# Tuning a nanobody against an Asp23/Gls24 family protein

The target is an envelope stress response protein of the Asp23/Gls24 family, from Bacillota, and the sequence here may be just one domain of it.

Target sequence: MLNKNKFKNGSVKISNDIVNKIAGTSALEVEGVSALIGTMGEKITNPKKGVMKATEVEIGRDYVIVSINLVLDSESKIPETTKSVQNKVKSDIENMTGLSVSQVNINVVGIDYN

Starting nanobody (VHH): EVQLVESGGGLVQPGGSLRLSCAASGFTISDYVMAWFRQAPGKEREFVAESILPGFLEYGASVVGRFTMSRDDSKNTVYLQMNSLRAEDTAVYYCAAVPVSEGSDDYSYWGQGTLVTVSS

Predicted structure:
């Protein structure tokens, strides 16, 4: 089992790319999420391609802040789906790294009607 | 000195199974992204599997559902369980590693490989 205290205590640094990959992959796994929108406007639907560029992560001494732009499918209820994304992303980062996630900021930038 | 040593390759019939091991020395795998790649004769090296962190595993499309990667940090070793083997799985299999501080796209260390041949 990974000793997660090493990231929390700062004994071993974890790259922002790895945390971004966790966040984006987790968000895409939530039912109702159609895509993520990257910083250059790219639509990201595959967790193995470009997902590290779909999220923004700030890793501080005592906190992680994640920001995500979502496209939801047309049958999604925005409050329920965004809450599910927040919970999944926070839980996965904390379980995998031991870091404390202070905020997961969700912006629903579109609805996919087909 | 940093080393990755693969083992467990051999000749196996189609539909069979093999388990590959990669023993690491000179570093602790718990701080590293660990991966398996393979290269068939005349082809480019192909991603097979990676363990980014314990519990965060990714697989290549050609092997998903058939291969399982695992790691045992206490033995400083990673494994690749290969089931339902096919002729196209014939390749030299390589273990690779990169520190989690650097990310998962450019592996720093590579083993010498172990040959898997799937043939009747």
């Amino acid at each position: 089992m990974l000793n997660k205290n090493k990231f929390k205590n700062g004994s071993v640094k974890i790259s922002n790319d790895i945390v971004n990959k966790i966040a984006g992959t987790s968000a895409l796994e939530v039912e109702g999420v159609s895509a993520l929108i990257g910083t250059m406007g790219e639509k990201i639907t595959n967790p193995k391609k470009g997902v590290m560029k779909a999220t923004e992560v700030e890793i501080g001494r005592d906190y992680v802040i994640v920001s995500i732009n979502l496209v939801l499918d047309s049958e999604s209820k925005i409050p329920e789906t965004t809450k599910s994304v927040q919970n999944k992303v926070k839980s996965d980062i904390e379980n995998m790294t031991g870091l404390s996630v202070s905020q997961v900021n969700i912006n629903v930038v579109g609805i996919d009607y087909n | 000195e940093v080393q990755l040593v693969e083992s467990g390759g051999g000749l196996v019939q189609p539909g069979g199974s093999l388990r590959l091991s990669c023993a690491a020395s000179g570093f602790t795998i718990s701080d590293y992204v660990m991966a398996w790649f393979r290269q068939a004769p005349g082809k480019e090296r192909e991603f097979v599997a990676e363990s980014i962190l314990p519990g965060f595993l990714e697989y290549g499309a050609s092997v998903v559902g058939r291969f399982t990667m695992s790691r045992d940090d206490s033995k400083n070793t990673v494994y690749l369980q290969m089931n339902s083997l096919r002729a196209e799985d014939t390749a030299v299999y390589y273990c690779a590693a990169v520190p989690v501080s650097e990310g998962s796209d450019d592996y720093s260390y590579w083993g010498q490989g172990t040959l898997v041949t799937v043939s009747s």

Numbering runs sequentially along each chain, with no antibody scheme. The site includes helical target residues such as Lys6, Phe7, Ile18, Lys21, Ile22, Thr25 and Met96, along with a loop from Val12 to Ser15. The nanobody's CDR1 meets Lys6 and Val12, its CDR2 lies on the helices, and its CDR3 runs beside the loop.

All structures and binding effects here come from computation, and none has been measured. Each design is built on and compared with the best so far, called the parent.

## F56Y

F56Y is predicted to weaken binding greatly. In the parent, Phe56 of CDR2 rests against the target's Ile22, Thr25, Met96 and Lys21. Tyrosine adds only a hydroxyl, yet the variant has no reliable docked model. That hydroxyl may be hard to accommodate on a largely nonpolar surface. Phenylalanine stays.

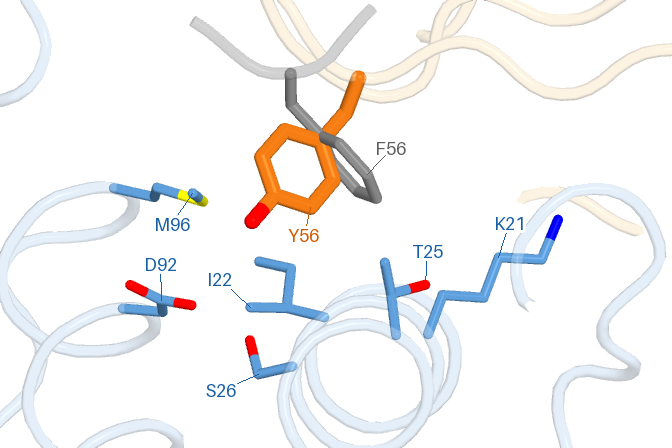
F56Y beside target Lys21, Ile22, Thr25 and Met96, with the old side chain gray, the new one orange and target residues blue. Each close-up shows one of several predicted models, with close polar atoms joined by dashes; the text follows the consensus of the predictions, so the two can differ.

## G103Y and S108A

With G103Y and S108A together, computed binding goes up. Gly103 in CDR3 only grazes the target's Ser15 and Ile18, whereas tyrosine lies against Asp17, Ile18, Lys21 and Met52 and hydrogen-bonds to Ser15 through the backbone. Nanobody position 108 makes no lasting contact either way, so the ring is the likelier cause, though it is not tested alone.

Elsewhere, the nanobody's Leu53 reaches target Ile18 and its Glu58 settles against Lys21, while its Glu50 loses a salt bridge to Lys21 and its Tyr59 a backbone hydrogen bond to Lys48. Both mutations are carried forward.

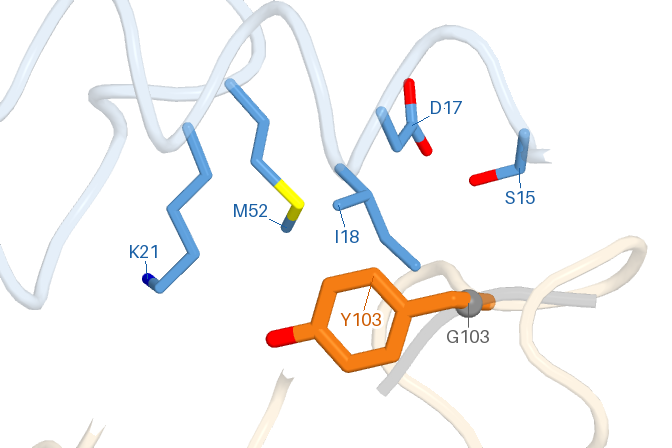
G103Y with target Ser15, Asp17, Ile18, Lys21 and Met52.

## I52D and E102V

The pair I52D and E102V is predicted to bind far more weakly. The nanobody's Ile52 covers target Ile18 and Lys21, while its Glu102 only brushes Ser15. No dependable pose emerges for the variant. Putting a carboxylate against Ile18 looks costly even with a lysine nearby, but the valine may share the blame. Neither is kept.

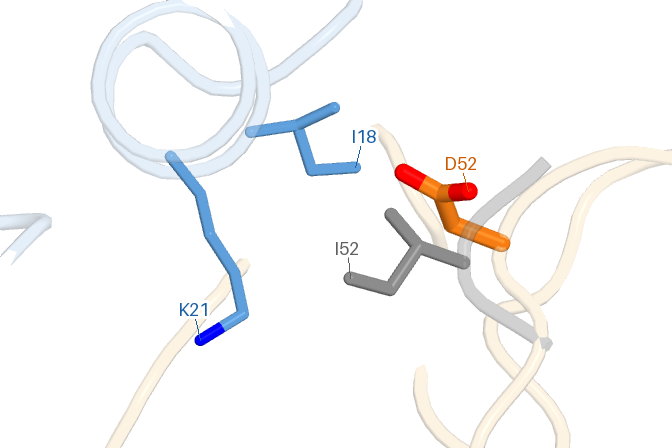
I52D laid onto the parent's pose, with target Ile18 and Lys21.

## V33F

Computed binding falls steeply with V33F. Val33 in CDR1 sits just within reach of the target's Ile18, and the phenylalanine variant cannot be placed with confidence. Perhaps the ring crowds Ile18 or the neighboring nanobody loops, since a light contact need not mean spare room. Valine remains.

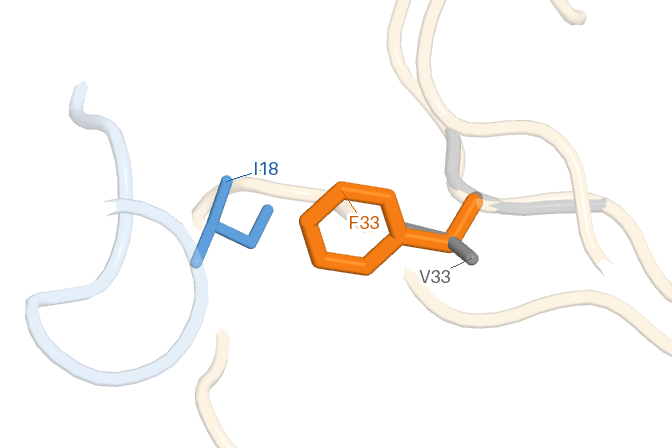
V33F superimposed on the parent's pose, next to target Ile18.

## F56S

F56S is predicted to bind much more weakly and is set aside. Serine is too small to cover the surface that the nanobody's phenylalanine occupies on target Lys21, Ile22, Thr25 and Met96, and the docking becomes uncertain. Taken with tyrosine, this suggests a need for both bulk and nonpolar character.

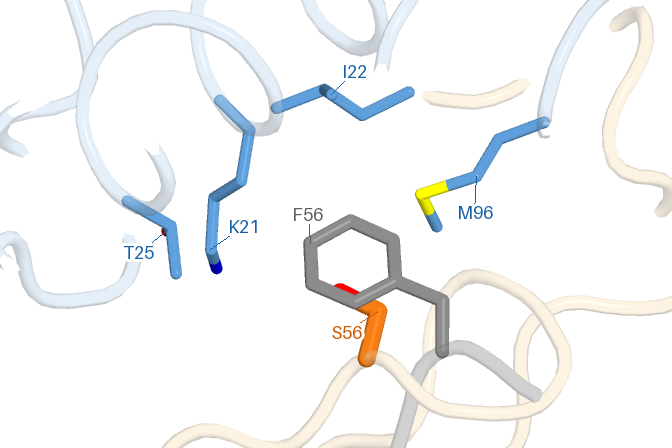
F56S with target Lys21, Ile22, Thr25 and Met96.

## D31S

D31S lowers computed binding. Asp31 of CDR1 forms a salt bridge with the target's Lys6 and leans on Val12; serine has no charge and scarcely reaches Val12. The nanobody also loses the backbone hydrogen bond from Ser30 to Lys6 and the contacts of Leu53 with Phe7 and Pro54 with Leu2. The salt bridge may steady this whole edge, and aspartate is retained.

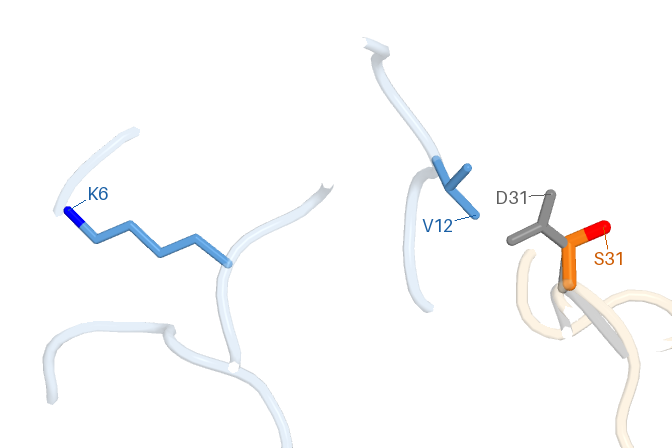
D31S alongside target Lys6 and Val12.

## P54Y and Y103F

Together, P54Y and Y103F are predicted to weaken binding. Nanobody position 54 touches the target's Leu2 as either proline or tyrosine. Phe103 keeps the backbone hydrogen bond to target Ser15 and the contact with Ile18, but gives up Asp17, Lys21 and Met52. The hydroxyl may suit that partly charged rim, although replacing the proline could also disturb CDR2. The parent stands.

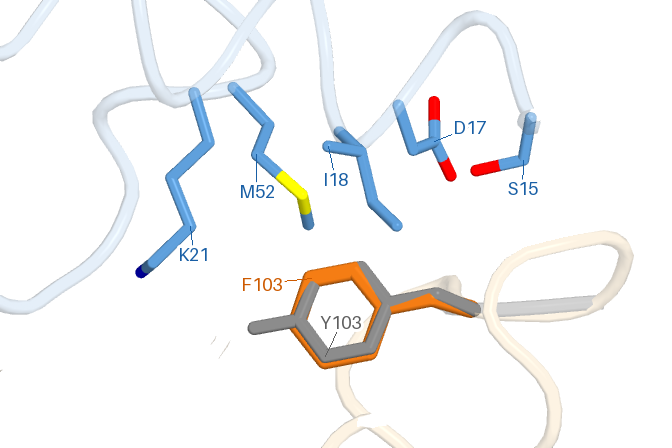
Y103F near target Ser15, Asp17, Ile18, Lys21 and Met52.

## F56T and E102I

Computed binding drops sharply for F56T with E102I, and no convincing complex is found. Like serine, threonine probably cannot replace the nanobody's ring over target Ile22, Thr25 and Met96. Its Glu102 has only a glancing contact with Ser15 to lose, but the isoleucine's effect cannot be separated out. Both are dropped.

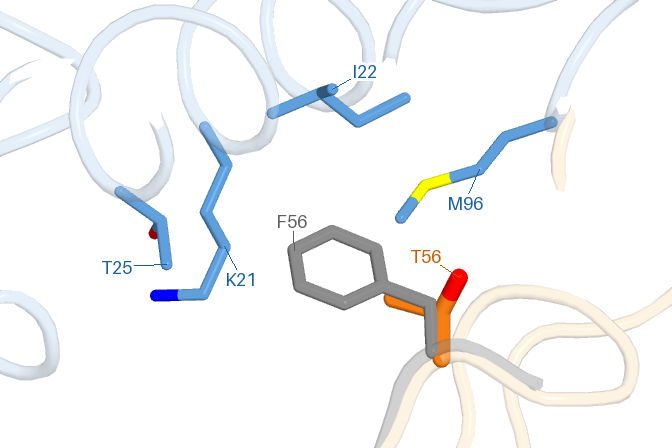
F56T placed on the parent's pose, with target Lys21, Ile22, Thr25 and Met96.

## G55D

G55D is predicted to strengthen binding. Gly55 in CDR2 has no persistent contact, while aspartate forms a salt bridge with the target's Lys4 and rests against Met96. The acid seems well placed, finding a free lysine at the border of the hydrophobic patch without displacing a nonpolar side chain. This design becomes the parent.

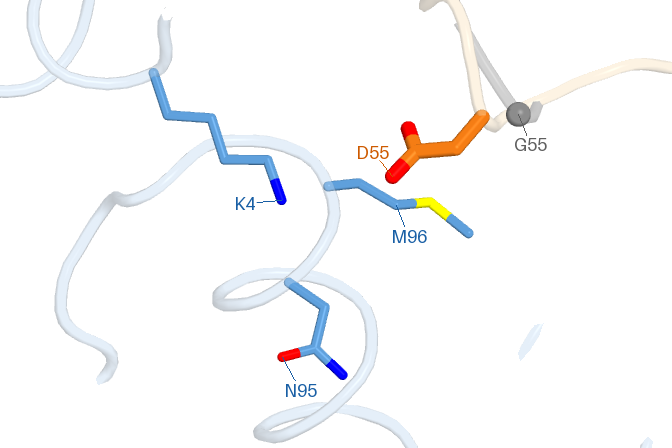
G55D with target Lys4, Asn95 and Met96.

## L53M and S101G

Combining L53M with S101G sends computed binding far down. The nanobody's Leu53 spans target Phe7, Ile18 and Met96, but methionine holds only Phe7. In CDR3, Gly101 keeps the main-chain hydrogen bond to target Lys13 and loses the packing that serine provides.

The nanobody's salt bridges from Asp31 to Lys6 and from Asp55 to Lys4 also disappear, as does Pro54's contact with Leu2. A poorer fit at 53 or a looser CDR3 could be responsible, and neither mutation is kept.

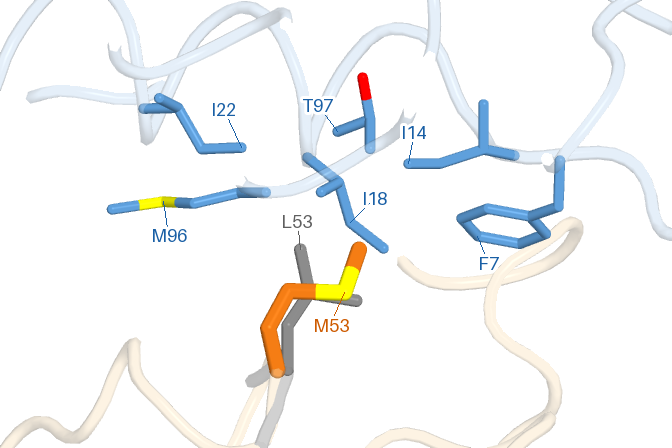
L53M among target Phe7, Ile14, Ile18, Ile22, Met96 and Thr97.

## L53F and S104G

L53F with S104G leaves computed binding about the same. The nanobody's Phe53 keeps leucine's partners, Phe7, Ile18 and Met96, and adds Thr97, while its Pro54 slips off Leu2 and its Asp55 off Met96. Position 104 only skims target Asp17 and Met52 as either residue. The hydrophobic patch appears to accept a ring for no net gain, so the parent is unchanged.

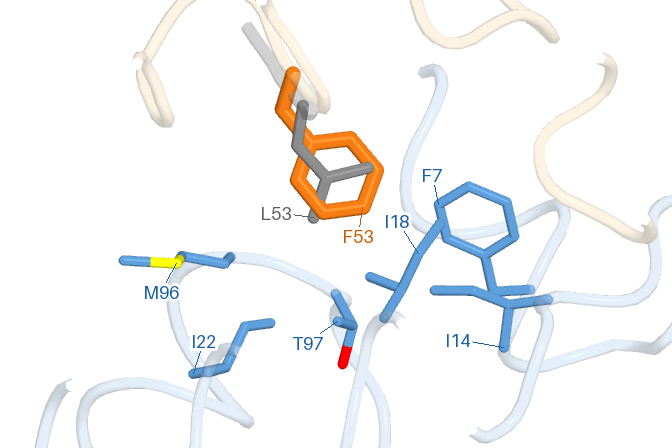
L53F among target Phe7, Ile14, Ile18, Ile22, Met96 and Thr97.

## L53D

L53D is predicted to weaken binding severely, leaving no trustworthy pose. It swaps the nanobody's leucine for a charged group of similar shape amid target Phe7, Ile18 and Met96. The carboxylate would presumably have to shed water with no positive partner to compensate, unlike the aspartate two positions along. Leucine stays.

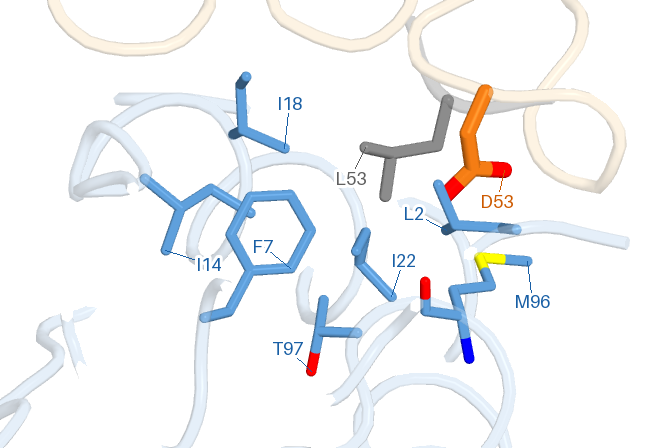
L53D laid onto the parent's pose, with target Phe7, Ile14, Ile18, Ile22 and Met96.

## I52L

I52L makes no real difference to computed binding. The leucine keeps isoleucine's contact with target Ile18 but loses Lys21. Meanwhile the nanobody's Tyr103 gains a hydrogen bond to Lys21 and lets go of target Met52. Either aliphatic side chain seems to serve, and the mutation is not adopted here.

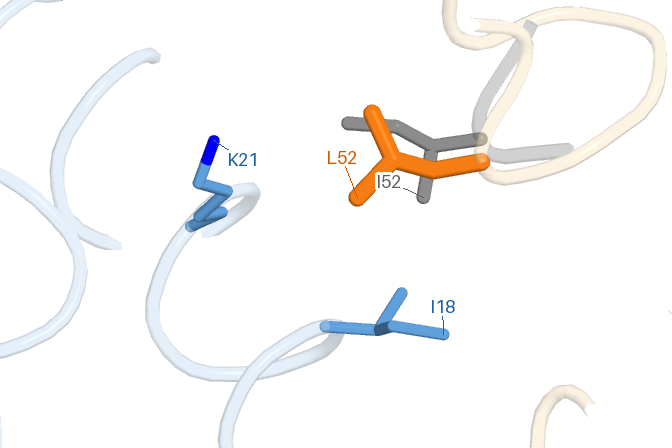
I52L beside target Ile18 and Lys21.

## D106P

With D106P, computed binding is essentially unchanged. Neither residue at this CDR3 position holds a contact with the target. The nanobody's Pro54 leaves Leu2 and its Tyr103 loses the backbone hydrogen bond to Ser15, at no evident cost. The parent is retained.

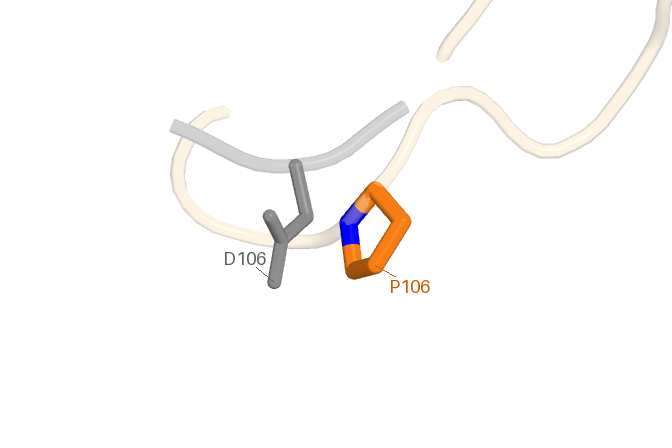
D106P, with no target residue close enough to draw.

## L53Y and F56Y

The design carrying L53Y and F56Y is predicted to bind far more weakly and has no well-defined pose. Both nanobody positions normally touch target Met96, with Leu53 also on Phe7 and Ile18, and Phe56 on Lys21, Ile22 and Thr25. F56Y alone is already very costly in the starting design, so this says little about tyrosine at 53. Both are discarded.

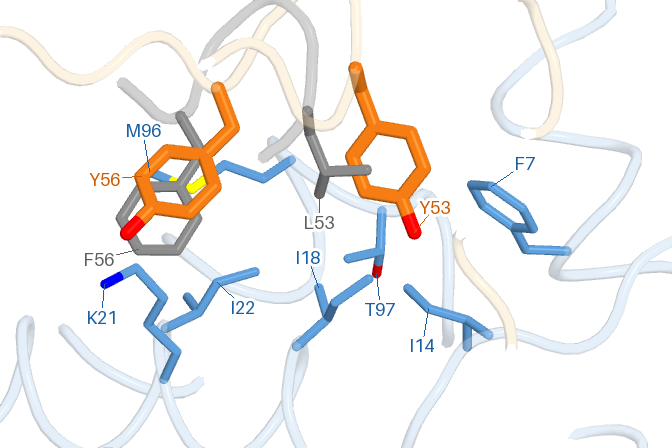
L53Y and F56Y with target Phe7, Ile18, Lys21, Ile22 and Met96.

## S30D

Computed binding holds roughly level with S30D. The hydrogen bond from this CDR1 position to target Lys6 involves the backbone and survives the swap, though the nanobody's Pro54 again loses Leu2. The new acid forms no salt bridge, perhaps because the neighboring Asp31 already engages that lysine. Serine stays.

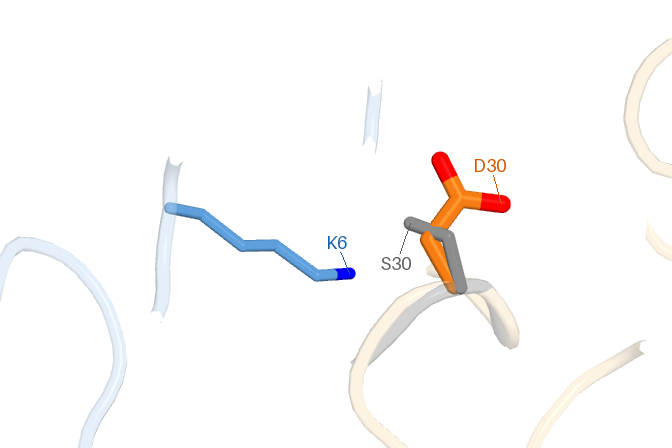
S30D next to target Lys6.

## V100A and S104L

V100A and S104L together bring a large fall in computed binding, with no reliable model of the complex. Val100 of CDR3 sits on target Phe7 and Ile18 while its main chain pairs with that of Ser15. Alanine would leave much of that nonpolar surface uncovered. However, leucine could also crowd target Asp17 and Met52, which the nanobody's Ser104 only just reaches. Neither is carried forward.

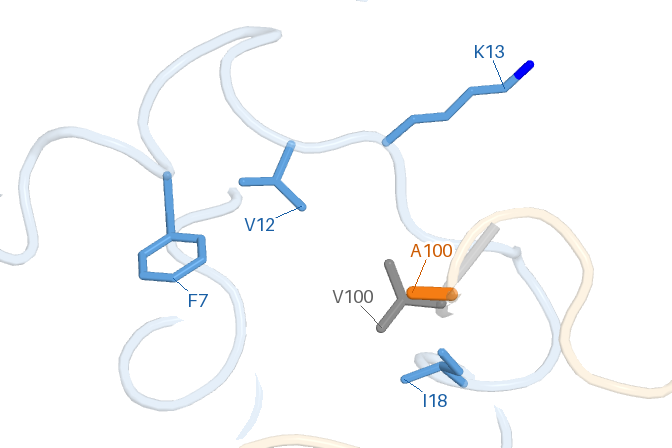
V100A with target Phe7, Val12, Lys13 and Ile18.

## P99A and A108S

For P99A with A108S, computed binding hardly moves, and the parent stands. Neither nanobody position engages the target before or after. Since serine returns at 108 without apparent penalty, the earlier gain from G103Y and S108A more probably belongs to the tyrosine.

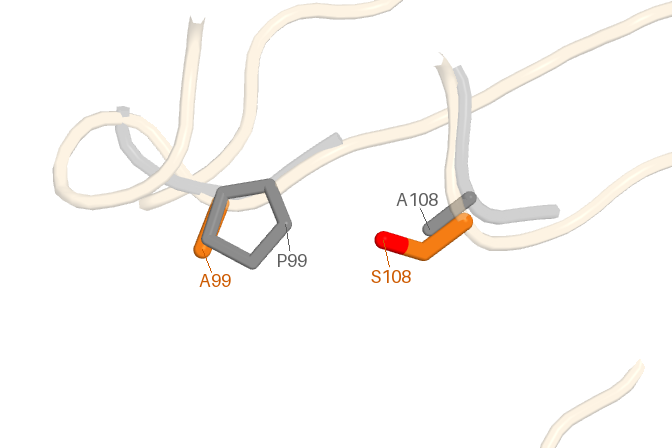
P99A and A108S, with no target residue near enough to show.

## I52L and E58D

The combination of I52L and E58D is predicted to bind more tightly. The nanobody's Leu52 covers target Ile18 and Lys21, as isoleucine does. The shorter Asp58 gives up glutamate's packing and salt bridge with Lys21 and lies against target Lys48 instead. Lys21 gains a hydrogen bond from the nanobody's Tyr103 and a salt bridge from its Asp105.

Because I52L alone is neutral on this parent, the gain points to E58D, by itself or in concert with the leucine. Shortening the acid may free Lys21 to engage CDR3. Both mutations are kept.

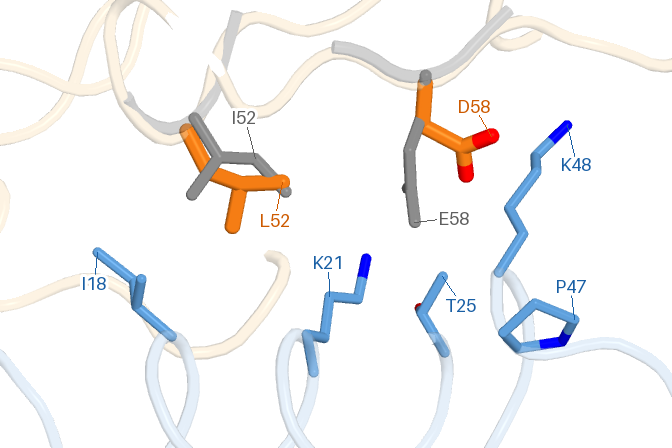
I52L and E58D with target Ile18, Lys21, Thr25, Pro47 and Lys48.

## The best design

The best design overall carries I52L, G55D, E58D, G103Y and S108A. It is predicted to bind much more tightly than the starting nanobody, although its modelled interface is only moderately certain.

Final nanobody: EVQLVESGGGLVQPGGSLRLSCAASGFTISDYVMAWFRQAPGKEREFVAESLLPDFLDYGASVVGRFTMSRDDSKNTVYLQMNSLRAEDTAVYYCAAVPVSEYSDDYAYWGQGTLVTVSS

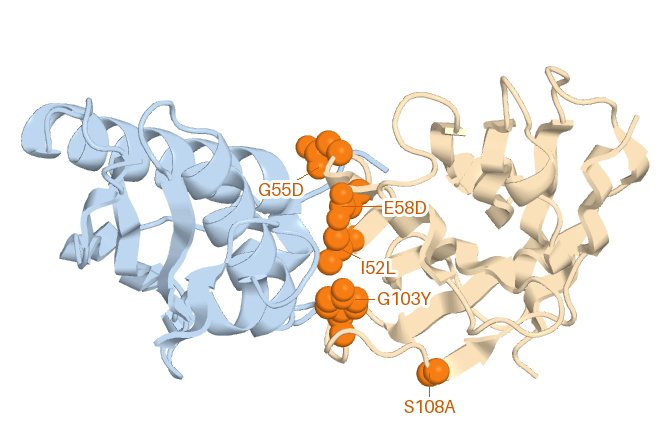
The whole final complex, with the target pale blue, the nanobody pale orange and the side chains that differ from the start as orange spheres.

## What this target wants from a binder

The predictions favor nonpolar side chains over the target's Phe7, Ile14, Ile18, Ile22 and Met96. On the nanobody, that means phenylalanine at 56, where no tested replacement works, leucine or possibly phenylalanine at 53, and leucine or isoleucine at 52. Val100 covers the same patch and is best left in place, though its evidence comes from a paired change.

Around that patch, they favor acids that reach the target's lysines: the nanobody's Asp31 for Lys6, Asp55 for Lys4, and Glu50 and Asp105 for Lys21. Aspartate is preferred at 58, at least alongside Leu52. In CDR3, the main chain at 100 and 101 pairs with target Ser15 and Lys13, while Tyr103 offers a ring to Ile18 and a hydrogen bond to Lys21.

The changes to avoid are a hydroxyl or a small side chain at nanobody position 56, an acid at 53 and probably 52, a bulky ring at 33, and loss of the charge at 31. The substitutions tried at 30, 99, 106 and 108 appear to offer little either way.